Mutations in a nanobody designed against large ribosomal subunit protein uL23

A leucine near the C terminus of the target, large ribosomal subunit protein uL23, lies among aromatic side chains of the starting nanobody. All structures and binding changes described here are computational predictions, not experimental observations.

Target sequence: MEARDILRKPIVTEKTMALLEDNKYSFLVDIKANKSEIKKAVEQIFKVKVEKVNTLIVKGKPKRVRNSVGRTSDVKKAIVKLREGDKIELFEGI

Starting nanobody: EVQLVESGGGLVQAGGSLRLSCVASGITVEDAIMAWYRQPPGNERDWVATIWDGLLFYADSVKGRFTVSRDNAKNTLYLQMNSLEPEDTATYYCWDYWNKIWGQGTLVTVSS

Predicted complex (target, then binder):
Amino acid sequence: MEARDILRKPIVTEKTMALLEDNKYSFLVDIKANKSEIKKAVEQIFKVKVEKVNTLIVKGKPKRVRNSVGRTSDVKKAIVKLREGDKIELFEGI
Amino acid sequence: EVQLVESGGGLVQAGGSLRLSCVASGITVEDAIMAWYRQPPGNERDWVATIWDGLLFYADSVKGRFTVSRDNAKNTLYLQMNSLEPEDTATYYCWDYWNKIWGQGTLVTVSS
Repeated sequence: MEARDILRKPIVTEKTMALLEDNKYSFLVDIKANKSEIKKAVEQIFKVKVEKVNTLIVKGKPKRVRNSVGRTSDVKKAIVKLREGDKIELFEGI
Repeated sequence: EVQLVESGGGLVQAGGSLRLSCVASGITVEDAIMAWYRQPPGNERDWVATIWDGLLFYADSVKGRFTVSRDNAKNTLYLQMNSLEPEDTATYYCWDYWNKIWGQGTLVTVSS
């Protein structure tokens, strides 16, 4: 699985921005991606060294669709801790 | 082969506007993580803005003045620069995070 297929988008919330103080960056990732693949993808794309990856799966939410209830897709979130001194610049401008 | 070509730079007065273009080949801009950087004369290259999956991120120094957009049909990334200040004088580069490719840059000079 290629790096660009693994990292879907950054997760930007008040909670994830607070984690930047601990050098932790949050991403939405492909649900099939494992921690090792996520580590490699982040290191390749951003030229950083990853110390730790934590993942969790967030279940889809109910949503109304005309006389019925559907669900949003399940998603996988990753919290990636970088080596001290490494950073991902795009999060600094949020 | 991946290539990025910036254009649209020039001389503009303070308070003016310019739009930069980055035409890409060998990648699909819609699917890429792409950025604008700038290198002021005699200084290091600074991050300006990033587009990732349609989300836009800006350095604090340019928020509210610069806008990133793209035209997927033309495979082109844009940087609209408004309310330009002399401090915005730099060579502007587009960057592809996936392939680690820079363009050749386009010079922007903002006179007071």

Numbering is sequential along each chain and follows no antibody scheme. The leucine, target L90, meets binder W47 in the framework and T50, W52 and F57 in CDR2. CDR2 also covers target P10, while CDR3 lies against target I45 and F46. Each mutant is made from the template, the best nanobody so far.

(1) L55R replaces a CDR2 leucine that rests on target P10. The mutant is predicted to bind worse and is set aside. It has no reliable bound pose, but a positive charge may be poorly suited to a spot beside target P10 and K9.

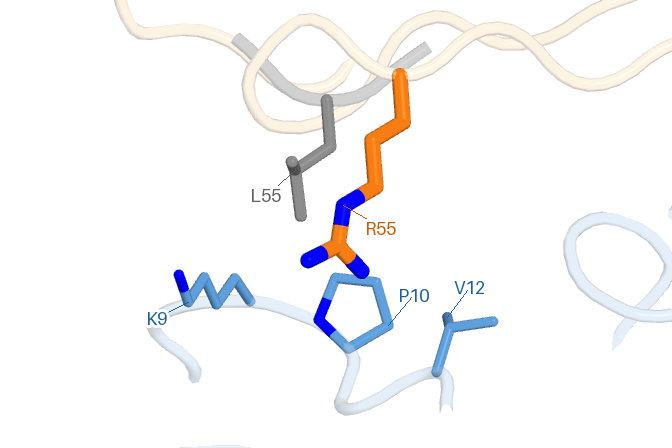
L55R near target K9, P10 and V12, with the old side chain in gray, the new one in orange and target residues in blue. Throughout, dashed lines are the polar contacts of just the one model drawn; the description keeps to bonds found in a majority of the models.

(2) I33L/G54D changes a CDR1 isoleucine that grazes target I45 and a CDR2 glycine with no stable target contact. The pair is predicted to be strongly beneficial, and this mutant becomes the template. Binder L33 lies against target F46, D54 makes no lasting contact, and binder K100 shifts its packing from target K47 to Q44. A better hydrophobic fit at position 33 is plausible, although neither mutation is tested alone.

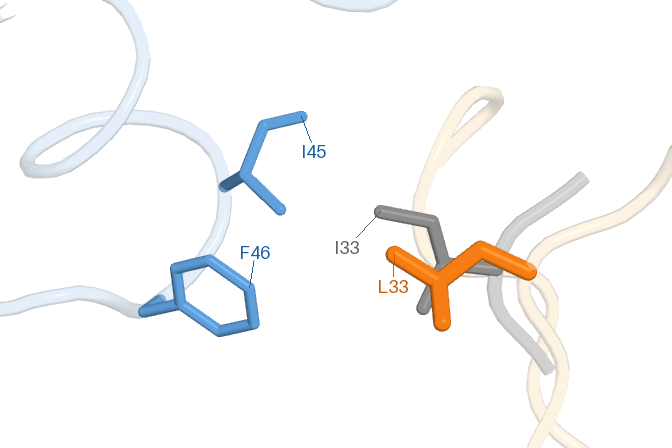
I33L beside target I45 and F46.

(3) F57L exchanges a CDR2 ring that contacts target P10, V12, L90 and I94 for a smaller, branched side chain. Predicted binding is far worse, and the template is kept. The complex cannot be modelled with confidence; leucine may be too small to span this nonpolar patch.

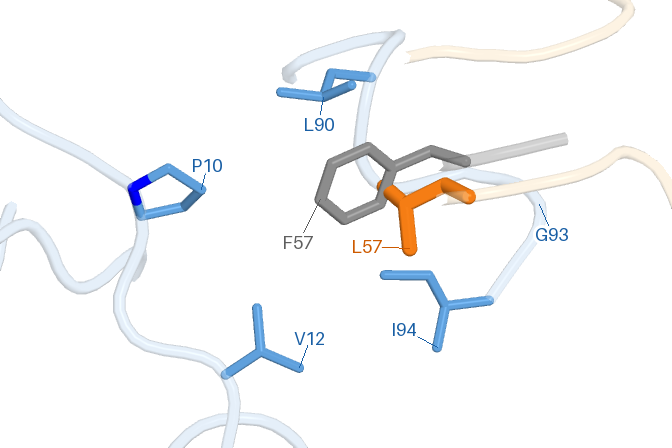
F57L with target P10, V12, L90, G93 and I94.

(4) D53E/F57Y lengthens a CDR2 aspartate that brushes target K9 and adds a hydroxyl to the ring lying on target P10, V12, L90 and I94. This combination is predicted to be strongly deleterious and is dropped. No dependable pose emerges. Burying a hydroxyl among nonpolar groups could be costly, but D53E may also be responsible.

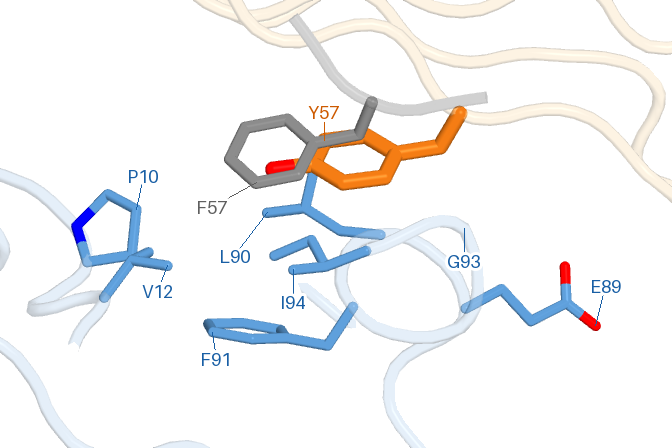
F57Y amid target residues including P10, V12, L90 and I94.

(5) M34I alters a CDR1 methionine that makes no persistent contact with the target. The mutation is predicted to be neutral and is not retained. Isoleucine makes no such contact either, which probably explains the result.

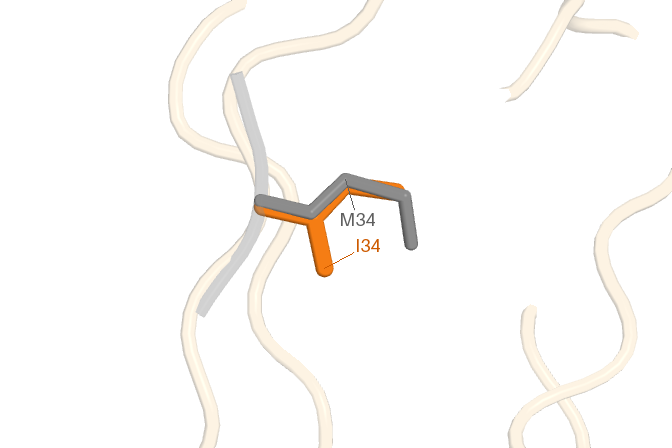
M34I, with no target residue close enough to be drawn.

(6) W98F puts a smaller aromatic in place of the CDR3 tryptophan resting against target R4 and I45. The mutant is predicted to bind far worse, so tryptophan stays. Phenylalanine touches the same residues, and binder L55 gains contact with target V12, so the contacts do not explain the loss. The broader indole may cover the surface more fully.

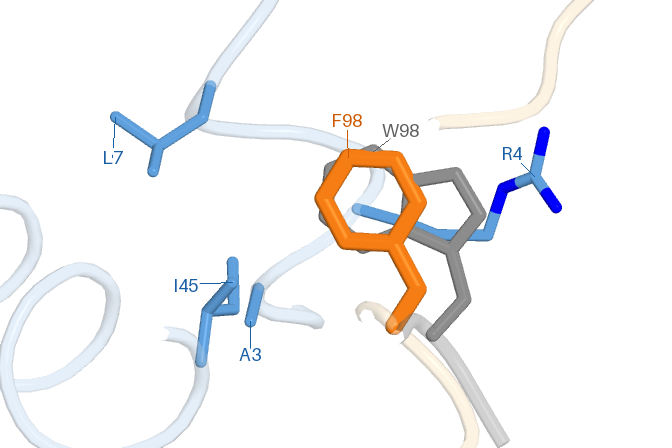
W98F near target A3, R4, L7 and I45.

(7) L33F introduces a ring at the CDR1 position that contacts target F46. This mutant is predicted to bind better and takes over as the template. Binder F33 reaches both target F46 and L90, although binder K100 no longer packs against target Q44. The larger side chain probably fills space between the two hydrophobic target residues.

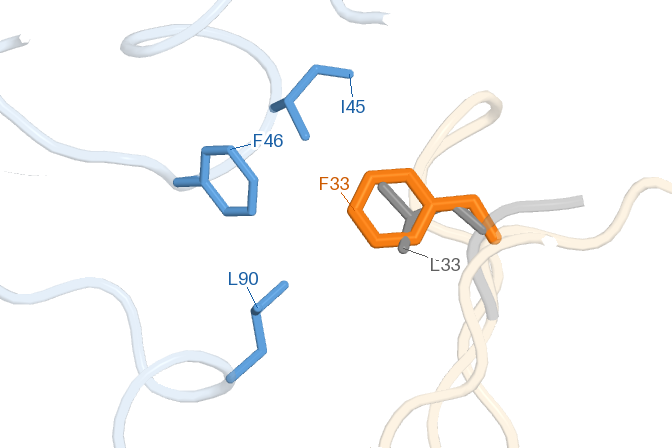
L33F with target I45, F46 and L90.

(8) Y58H changes a CDR2 tyrosine whose backbone forms a hydrogen bond with the backbone of target G93. Predicted binding is about the same, and the template stands. Histidine preserves the bond, as expected for an interaction that does not use the side chain.

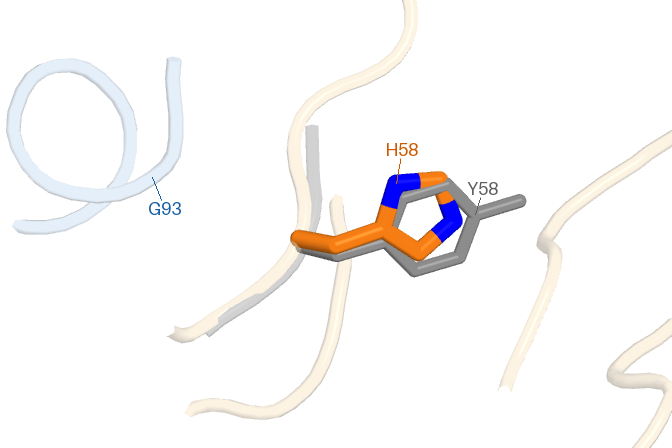
Y58H next to target G93.

(9) F57L is now made in the template carrying F33, where binder F57 touches target P10, L90 and I94. It is predicted to be strongly deleterious and is rejected. This time a pose is available: leucine retains target L90 and I94 but loses P10, while binder K100 gains a hydrogen bond to the backbone of target Q44. The ring's reach across to target P10 therefore seems important.

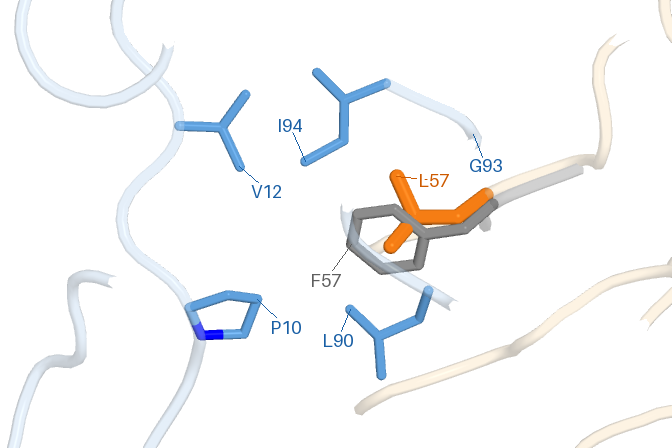
F57L among target P10, V12, L90, G93 and I94.

(10) F57L/Y58R alters both the CDR2 ring on target P10, L90 and I94 and its neighbour, which bonds through its backbone to target G93. The double mutant is predicted to bind far worse and is discarded. Its placement on the target is uncertain. Judging from mutant 9, F57L alone could account for the loss.

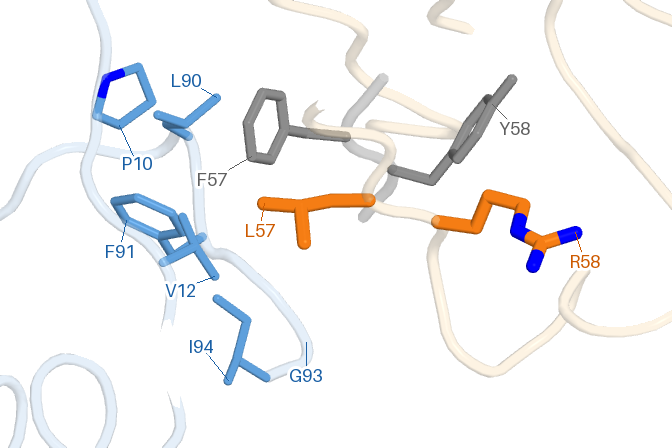
F57L/Y58R near target residues including P10, L90, G93 and I94.

(11) L55V shortens the CDR2 side chain that lies on target P10. The predicted effect is neutral, and leucine is kept. Valine still touches the proline, and binder D53 and D54 form salt bridges with target K9. However, binder Y37 loses its hydrogen bond to target E89, and binder W47 and W52 lose packing against target E89 and R8, respectively. These gains and losses may cancel.

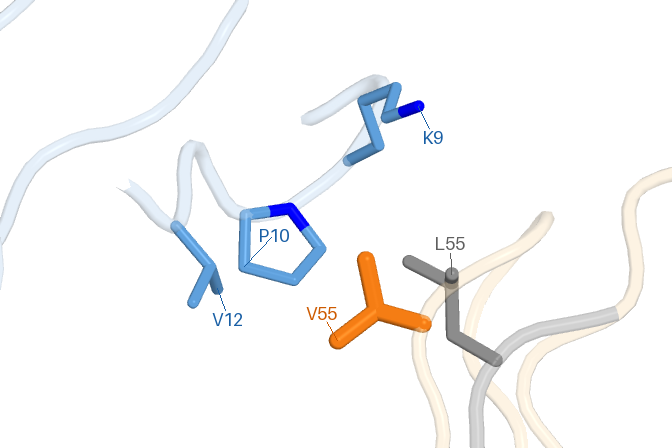
L55V beside target K9, P10 and V12.

(12) Y58R, on its own, replaces the CDR2 tyrosine that shares a backbone hydrogen bond with target G93. The mutant is predicted to bind about as well as the template and is not adopted. The backbone bond persists, although the hydrogen bond from binder Y37 to target E89 disappears. This supports F57L as the likely source of the loss in mutant 10.

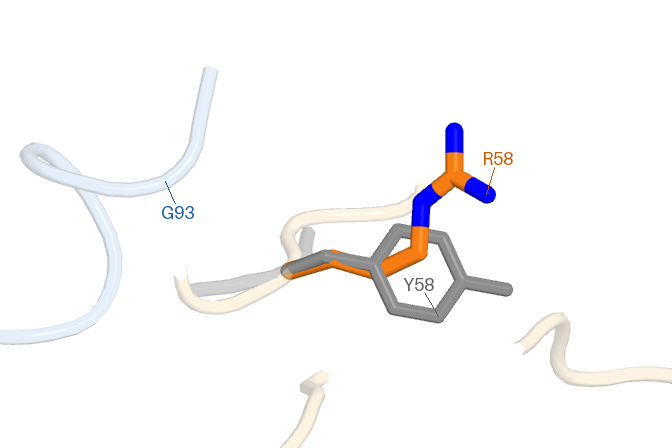
Y58R next to target G93.

(13) Y97N/W98F changes adjacent CDR3 aromatics: the tyrosine contacts target I45 and F46, and the tryptophan contacts target A3, R4 and I45. Together the mutations are predicted to be strongly deleterious, and neither is carried forward. No trustworthy pose is obtained. Shrinking both side chains probably removes hydrophobic cover, but W98F alone was already costly in mutant 6, so the share of Y97N is unknown.

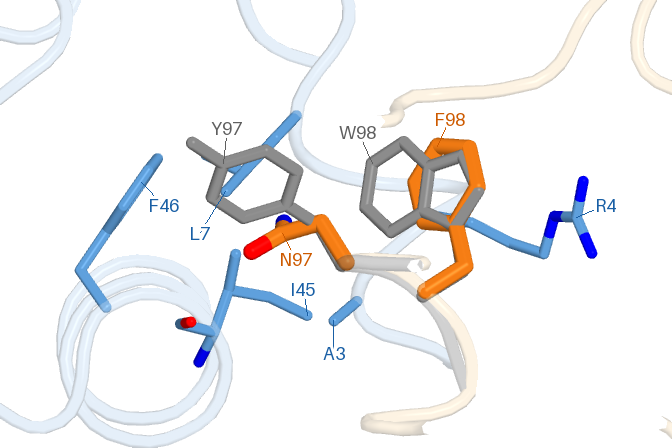
Y97N/W98F laid onto the template's pose, with target A3, R4, L7, I45 and F46.

(14) K100Q substitutes an uncharged amide for a CDR3 lysine that only skims target Q44. The mutation is predicted to be beneficial and enters the template. Glutamine forms hydrogen bonds with the backbone of target I45 and with target K47, and binder Y37 gains packing against target E89. An amide can both donate and accept hydrogen bonds, and removing the positive charge may also relieve repulsion from target K47.

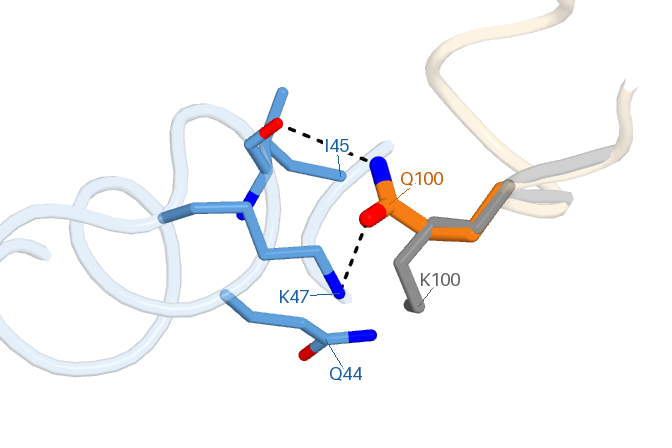
K100Q with target Q44, I45 and K47.

(15) T50R places a long, charged side chain where a CDR2 threonine sits against target L90. The mutant is predicted to bind far worse, leaving the template unchanged. Arginine keeps that contact and forms hydrogen bonds to the backbone of target E89 and L90, and new packing appears elsewhere with target L7, F91 and E92. Yet binder Y37 and W47 both lose hold of target E89. Arginine may crowd this region or bury its charge at a cost the new bonds cannot repay.

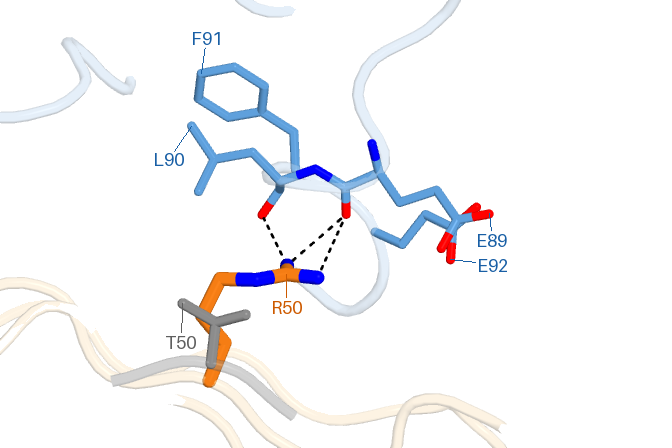
T50R near target E89, L90, F91 and E92.

(16) N99I replaces a CDR3 asparagine that has no consistent target contact. Binding is predicted to be essentially unchanged, and asparagine remains. Isoleucine does not engage the target either, so its added hydrophobic surface presumably goes unused.

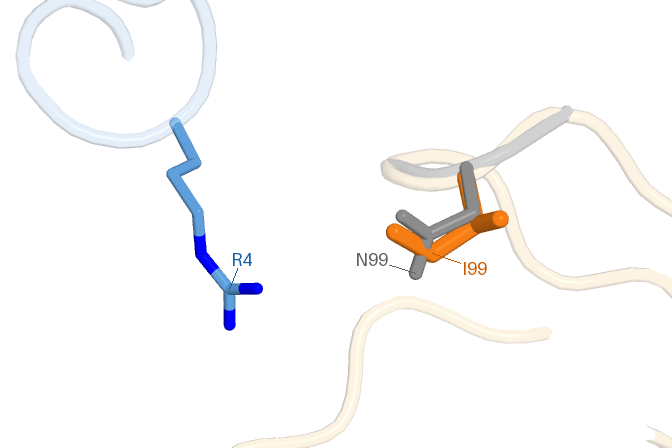
N99I near target R4.

(17) Y97F removes the hydroxyl from the CDR3 ring that lies on target I45 and F46. This mutation is predicted to be strongly deleterious and is not kept. The ring holds the same partners, and the only contact lost is the packing of binder Y37 against target E89. The hydroxyl appears to matter, but the contacts do not show why.

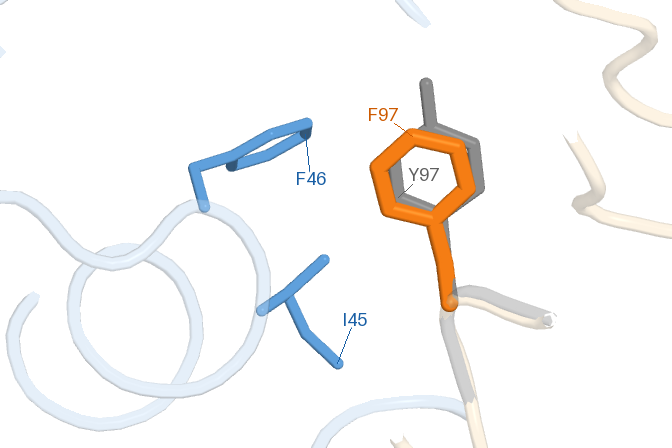
Y97F beside target I45 and F46.

The best design overall is mutant 14, which carries I33F/G54D/K100Q relative to the start. It is predicted to bind far better than the starting nanobody, and its interface is modelled with confidence.

Final nanobody: EVQLVESGGGLVQAGGSLRLSCVASGITVEDAFMAWYRQPPGNERDWVATIWDDLLFYADSVKGRFTVSRDNAKNTLYLQMNSLEPEDTATYYCWDYWNQIWGQGTLVTVSS

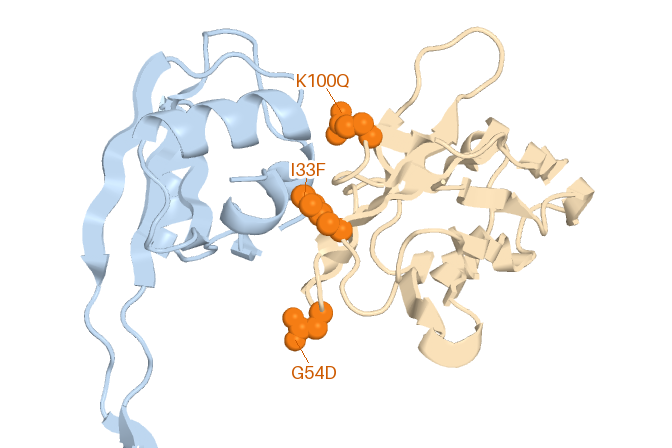
The whole final complex, with the target in pale blue, the binder in pale orange and the side chains of I33F/G54D/K100Q as orange spheres.

Against this target, the predictions favor broad aromatic cover of the nonpolar surface formed by P10, I45, F46, L90 and I94. On the binder, that means phenylalanine at 33 to bridge target F46 and L90, phenylalanine at 57 to reach from target P10 to I94, and tyrosine at 97 with tryptophan at 98 around target I45. Binder W47 and W52 also pack extensively, and binder Y37 and K63 supply hydrogen bonds, although none of these is varied.

Elsewhere on the binder, the predictions prefer compact threonine to arginine at 50, nonpolar leucine or valine at 55, and hydrogen-bonding glutamine to lysine at 100. Binder D54 is retained, but its own contribution is unresolved, and positions 34, 58 and 99 tolerate the mutations tried. The changes they disfavor are shrinking the side chains at 57 or 98, removing the hydroxyl at 97, and placing arginine at 50 or 55. Keeping the same contact partners, or even adding hydrogen bonds, does not ensure that predicted binding is preserved.